Target, a bacterial DUF4143 domain-containing protein: MGIGPNDLINDLINDLNTFGFLFKTLCIRDLRIFADSLGGEVYHYRDKDGQECYAVIHLRNGKYGLIEIKLGGDKLIEEGVKSLKAMKEKIDTSKINEPSFLMVLTGTGDFAYCRKDGVCVVPIVCLKN

Starting design, a 90-residue minibinder: SLLTLEEVIEEFANLPKEFISLAQAIAGGDDELLDEARRVLRRMRRVYRRYFEEGQEFAEEPDAEDARKAKETMAKIIRSAEEILEALEQ

The binder lays helices 1 and 3 against a largely hydrophobic surface formed by target Ile9, Leu12, Leu16, Phe19, Leu22, Phe23 and Leu26. Beside it lie the target's charged Asp15, Arg29 and Lys128, and its loops at Leu71 and Gly107. All structures and outcomes here are computed, not measured. Each variant mutates the parent sequence, meaning the best binder so far.

## Variant 1

Is binding to the target lower or higher after T73M/K76N?

Prediction: Neither; essentially the same. On helix 3, Met73 reaches beyond target Phe19 to Thr18 and Leu22, while Asn76 gives up lysine's salt bridge to target Asp15. The effects may cancel, or both may be small. The parent sequence stays.

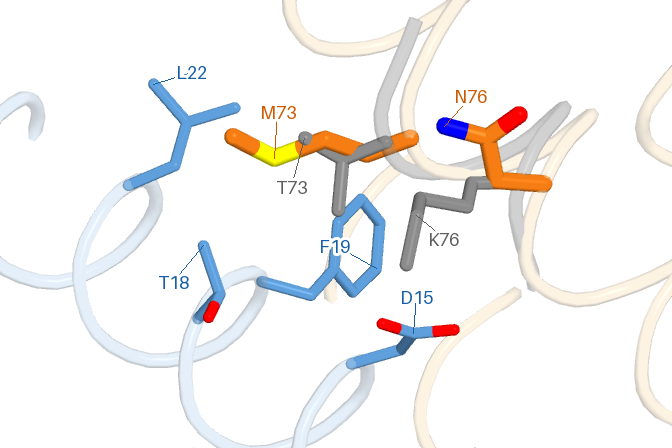
T73M/K76N beside target Asp15, Thr18, Phe19 and Leu22, with old side chains gray, new ones orange and target residues blue. Dashes in these pictures mark polar contacts in a single prediction; a bond that most other predictions lack is treated as absent in the text.

## Variant 2

Would the K69E/I84V variant bind less well than the parent sequence?

Prediction: No, about as well. On helix 3, position 69 rests against target Leu22 with either charge. The shorter Val84 keeps target Leu8 and Ile9 but loses Leu12, and binder Ile77 trades target Leu12 for Leu16. Neither mutation is kept.

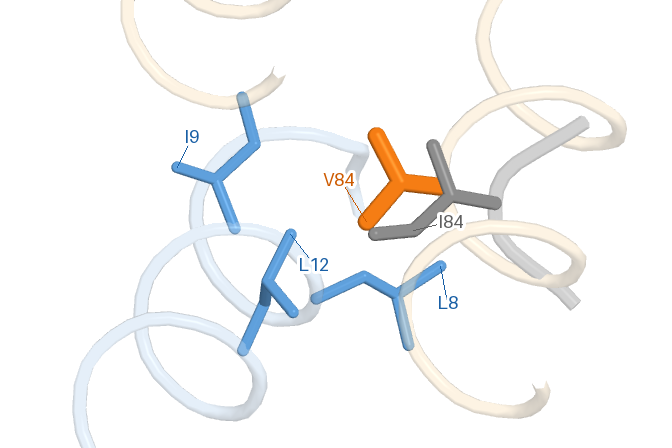
I84V beside target Leu8, Ile9 and Leu12.

## Variant 3

Is binding preserved, improved, or reduced following I9T/E10V/E11H?

Prediction: Preserved. On helix 1, Thr9 keeps target Phe19 and Phe23 but loses Leu22. Val10 cannot make glutamate's hydrogen bonds to target Gly72, Gly107 and Thr108, though added packing on Phe23 may compensate. Binder position 11 has no lasting contact either way. The parent sequence stays.

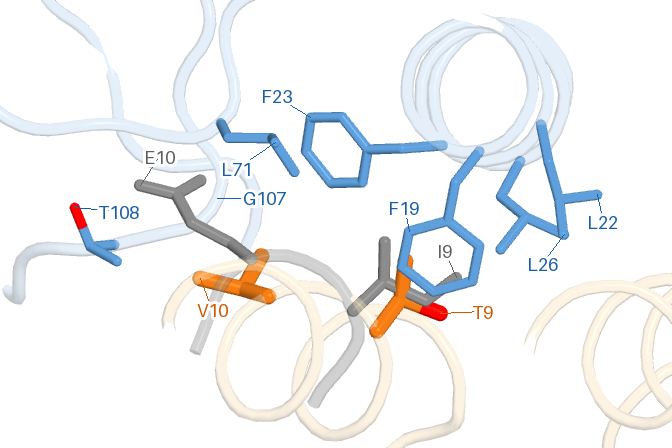
I9T/E10V near target Phe19, Leu22, Phe23, Leu71, Gly107 and Thr108.

## Variant 4

Does Q24V/A70L reduce the binder's affinity for the target?

Prediction: Yes, it reduces it greatly. In the parent sequence, Gln24 on helix 1 meets target Ile9, and Ala70 on helix 3 grazes target Phe19 and Leu22. The variant cannot be placed reliably on the target, so its contacts are unknown. Leucine may be too bulky at 70. Both mutations are dropped.

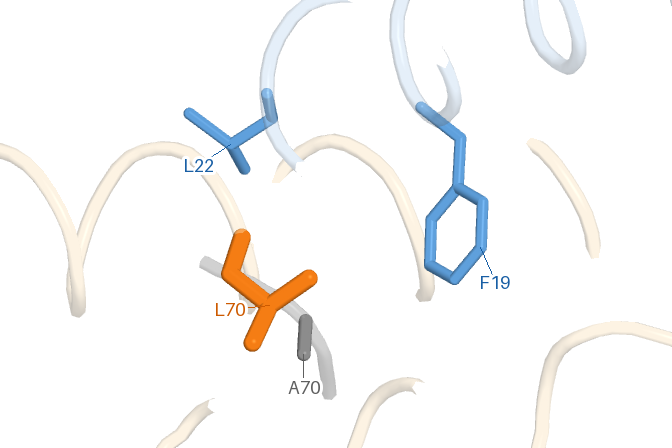
A70L with target Phe19 and Leu22.

## Variant 5

Is binding lower or higher after E10S/A13G?

Prediction: Higher. On helix 1, Ser10 replaces glutamate's hydrogen bonds with bonding to the backbone of target Leu71, and stays against Gly107. Gly13 only brushes target Phe19, where alanine packed. Smaller residues may let the helix settle against the target loops, though their separate effects are unknown. Both enter the parent sequence.

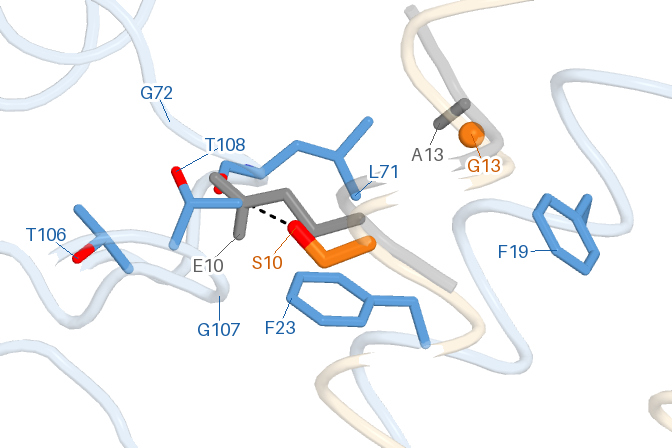
E10S/A13G near target Phe19, Leu71, Gly72, Gly107 and Thr108.

## Variant 6

Would the E7Q/N14V/T73M variant bind less well than the parent sequence?

Prediction: No, it would bind better. On helix 1, Gln7 eases away from target Val125, while Val14 packs against target Gly72, where asparagine only skimmed Leu71. Met73 again spans target Thr18, Phe19 and Leu22, and binder Lys17 gains a salt bridge to target Glu79. Added nonpolar contact may contribute. All three mutations carry forward.

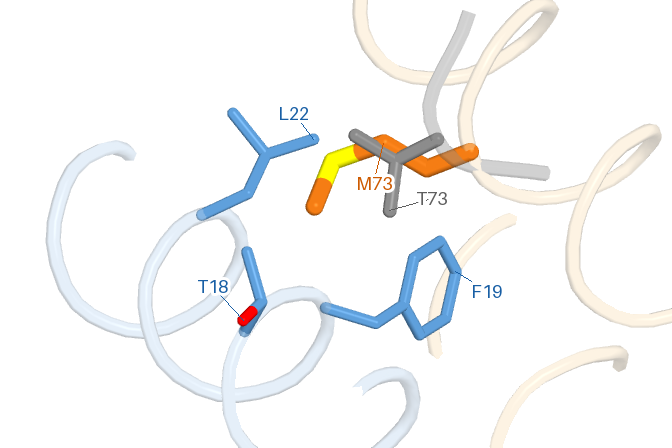
T73M beside target Thr18, Phe19 and Leu22.

## Variant 7

Is binding preserved, improved, or reduced following A23I/A70L?

Prediction: Greatly reduced. Ile23 on helix 1 meets target Ile9 as alanine did, and Leu70 now presses on target Phe19. Binder Ser10 loses its hydrogen bond to target Leu71, and binder Lys17 its salt bridge, suggesting that extra bulk shifts the binder. A70L, shared with variant 4, is the likelier cause but is not tested alone. Both are dropped.

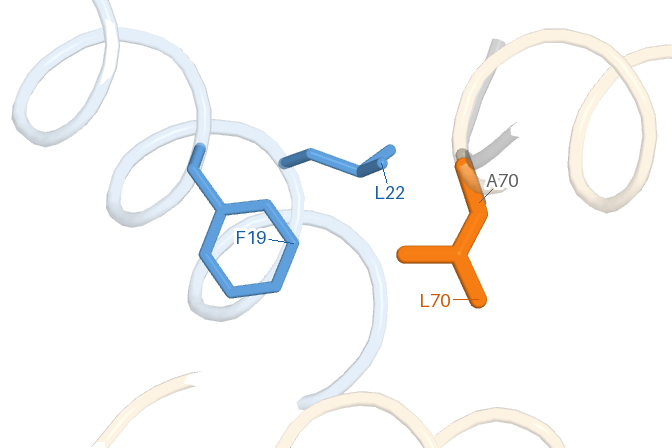
A70L beside target Phe19 and Leu22.

## Variant 8

Does K76N/I84Y reduce the binder's affinity?

Prediction: Yes, it reduces it. Asn76 loses the salt bridge to target Asp15, and Tyr84 exchanges target Leu12 for Pro5. Binder Ile77 also leaves target Leu12. Since K76N is tolerated in variant 1, the aromatic ring may be the poorer fit. Neither is kept.

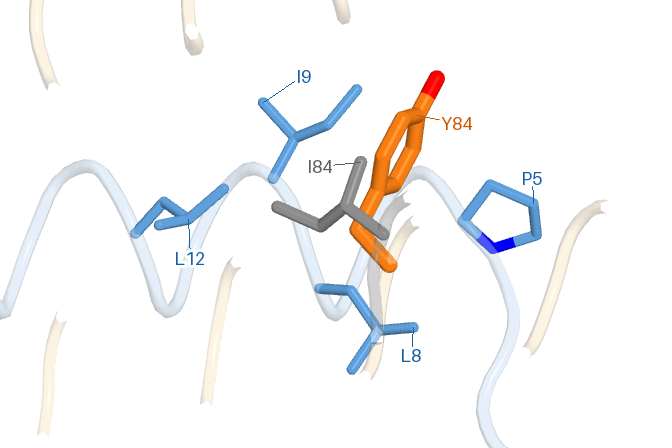
I84Y among target Pro5, Leu8, Ile9 and Leu12.

## Variant 9

Is binding lower or higher after L5F/A27S/S80I?

Prediction: Lower. On helix 1, Phe5 firms up a faint contact with target Leu26, and Ser27 adds a hydrogen bond to target Asn6. On helix 3, Ile80 keeps target Leu12 but loses serine's hydrogen bond to Asp15. A nonpolar group beside that carboxylate may outweigh the gains. All three are dropped.

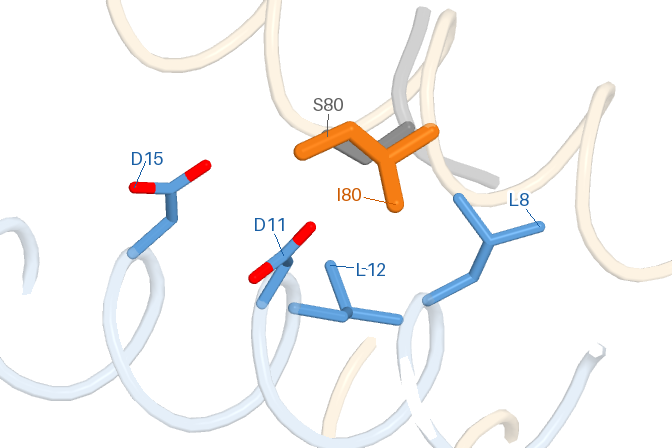
S80I near target Leu8, Asp11, Leu12 and Asp15.

## Variant 10

Would the K17I/I77M variant bind less well than the parent sequence?

Prediction: No, it would bind better. On helix 1, Ile17 meets target Leu76, replacing lysine's contacts with Leu16, Lys75 and Glu79. The flexible Met77 adds target Leu16 to Leu12, Asp15 and Phe19. Hydrophobic packing may more than repay the lost salt bridge and binder Ser80's lost hydrogen bond. Both carry forward.

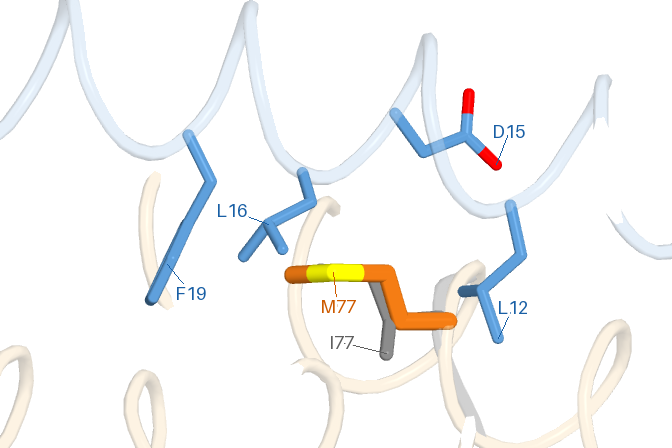
I77M among target Leu12, Asp15, Leu16 and Phe19.

## Variant 11

Is binding preserved, improved, or reduced following G13D/M74L?

Prediction: Sharply reduced. Asp13 puts a charge against target Phe19 and Leu71, which glycine scarcely touched, while Leu74 on helix 3 retains methionine's contact with Phe19. Binder Phe12, Val14 and Ile17 all lose contacts. Burying a carboxylate plausibly dislodges helix 1, though M74L may contribute. Both are dropped.

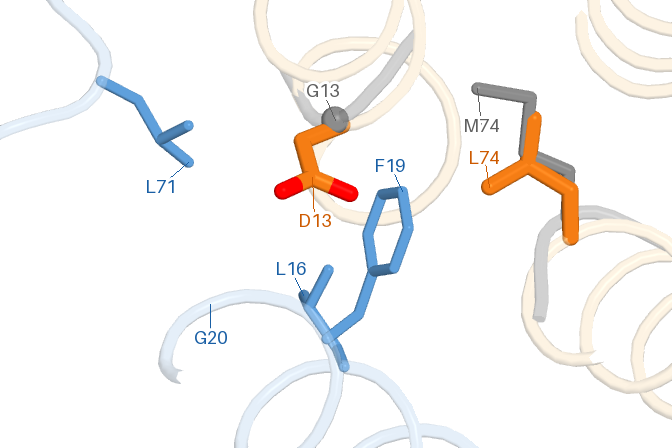
G13D/M74L near target Leu16, Phe19, Gly20 and Leu71.

## Variant 12

Does R45K/K76S reduce the binder's affinity?

Prediction: No, it leaves it about as is. Position 45 on helix 2 makes no consistent target contact with either residue. Ser76 gives up the salt bridge to target Asp15, which suggests that this pairing contributes little. The parent sequence stays.

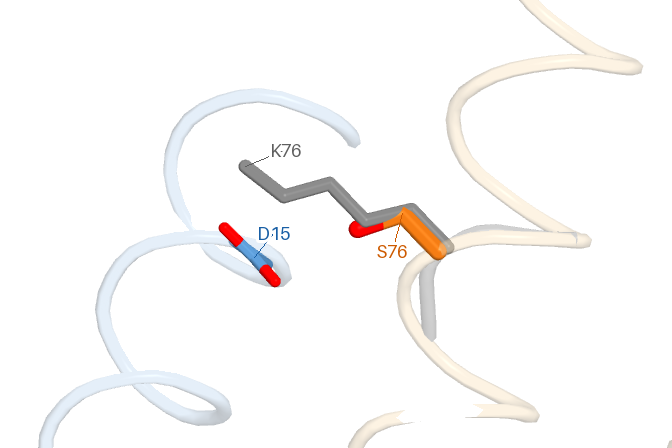
K76S beside target Asp15.

## Variant 13

Is binding lower or higher after P16T/S21E?

Prediction: Higher. Thr16 keeps proline's contact with target Leu16 and adds Leu12. Glu21 forms a salt bridge with target Lys75, where serine had no regular partner. Removing a proline may also relax helix 1, but the effects cannot be separated. Both enter the parent sequence.

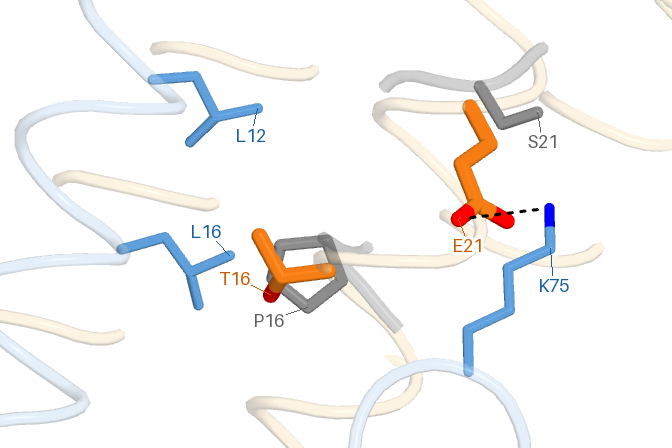
P16T/S21E near target Leu12, Leu16 and Lys75.

## Variant 14

Would the E6A/I17T variant bind less well than the parent sequence?

Prediction: No, about as well. On helix 1, Ala6 loses a salt bridge to target Lys128 but removes a like charge near Asp30 and gains contact with Phe23, perhaps an even trade. Thr17 largely withdraws from target Leu16 and Leu76, so isoleucine's packing seems dispensable. Neither is kept.

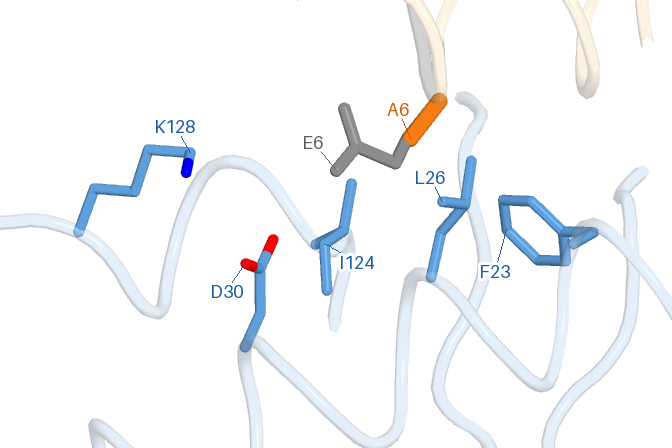
E6A near target Phe23, Leu26, Asp30 and Lys128.

## Variant 15

Is binding preserved, improved, or reduced following S10N/A87M?

Prediction: Preserved. Asn10 hydrogen-bonds to target Gly72, Gly107 and Thr108, where serine bonded to the backbone of Leu71 and Thr108. Near the end of helix 3, Met87 extends from target Pro5 to Gly4 and Leu8. The contacts do not explain the lack of gain. The parent sequence stays.

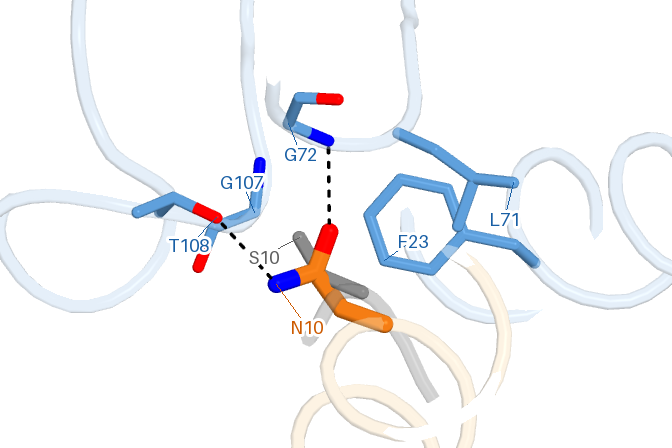
S10N among target Phe23, Leu71, Gly72, Gly107 and Thr108.

## Variant 16

Does Q24D/M73I reduce the binder's affinity?

Prediction: No, it stays much the same. The shorter Asp24 hardly reaches target Ile9, and Ile73 keeps target Phe19 while releasing Thr18 and Leu22. Methionine's extra reach therefore appears optional. Neither mutation is kept.

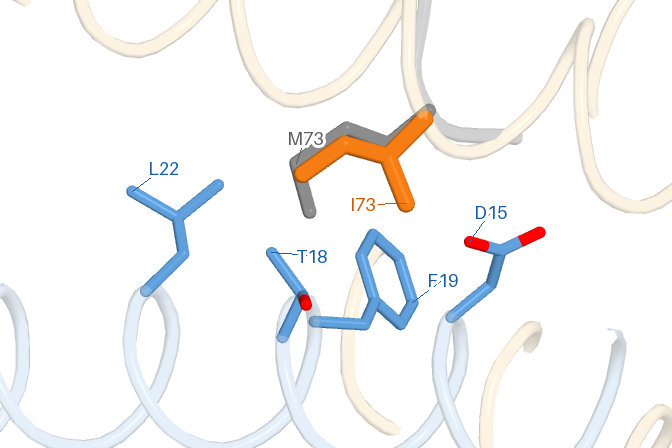
M73I beside target Asp15, Thr18, Phe19 and Leu22.

## The resulting design

Best design overall: SLLTLEQVISEFGVLTIEFIELAQAIAGGDDELLDEARRVLRRMRRVYRRYFEEGQEFAEEPDAEDARKAKEMMAKMIRSAEEILEALEQ

It carries E7Q/E10S/A13G/N14V/P16T/K17I/S21E/T73M/I77M and is predicted, with a confidently modelled interface, to bind far better than the starting design.

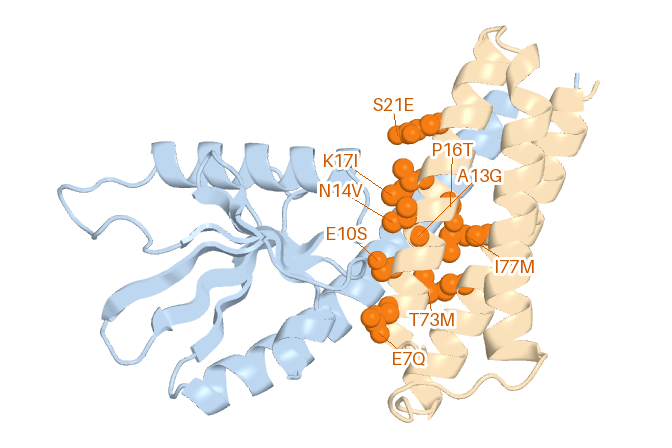
The final complex, with the target pale blue, the binder pale orange and side chains that differ from the start as orange spheres.

## What this target wants

The predictions favor a hydrophobic face spread across two helices. Binder Ile9, Phe12, Met73, Met74 and Met77 surround target Phe19, while binder Thr16, Phe19, Ile20, Met77 and Ile84 cover target Leu12 and its neighbors. Since every variant combines mutations, preferences at single positions are inferences.

Near the target loops, the favored binder has serine or asparagine at 10, glycine at 13 and valine at 14. Acidic binder residues at 21, 60 and 66 pair with target Lys75, Lys128 and Arg29, respectively. The salt bridges from binder positions 6 and 76 appear optional, and positions 17 and 73 accept threonine and isoleucine, respectively.

The predictions argue against a negative charge at binder position 13, an aromatic ring in place of isoleucine or valine at 84, and possibly a bulky nonpolar residue at 80. They favor keeping alanine at 70, and perhaps at 23, where the target seems to leave little room.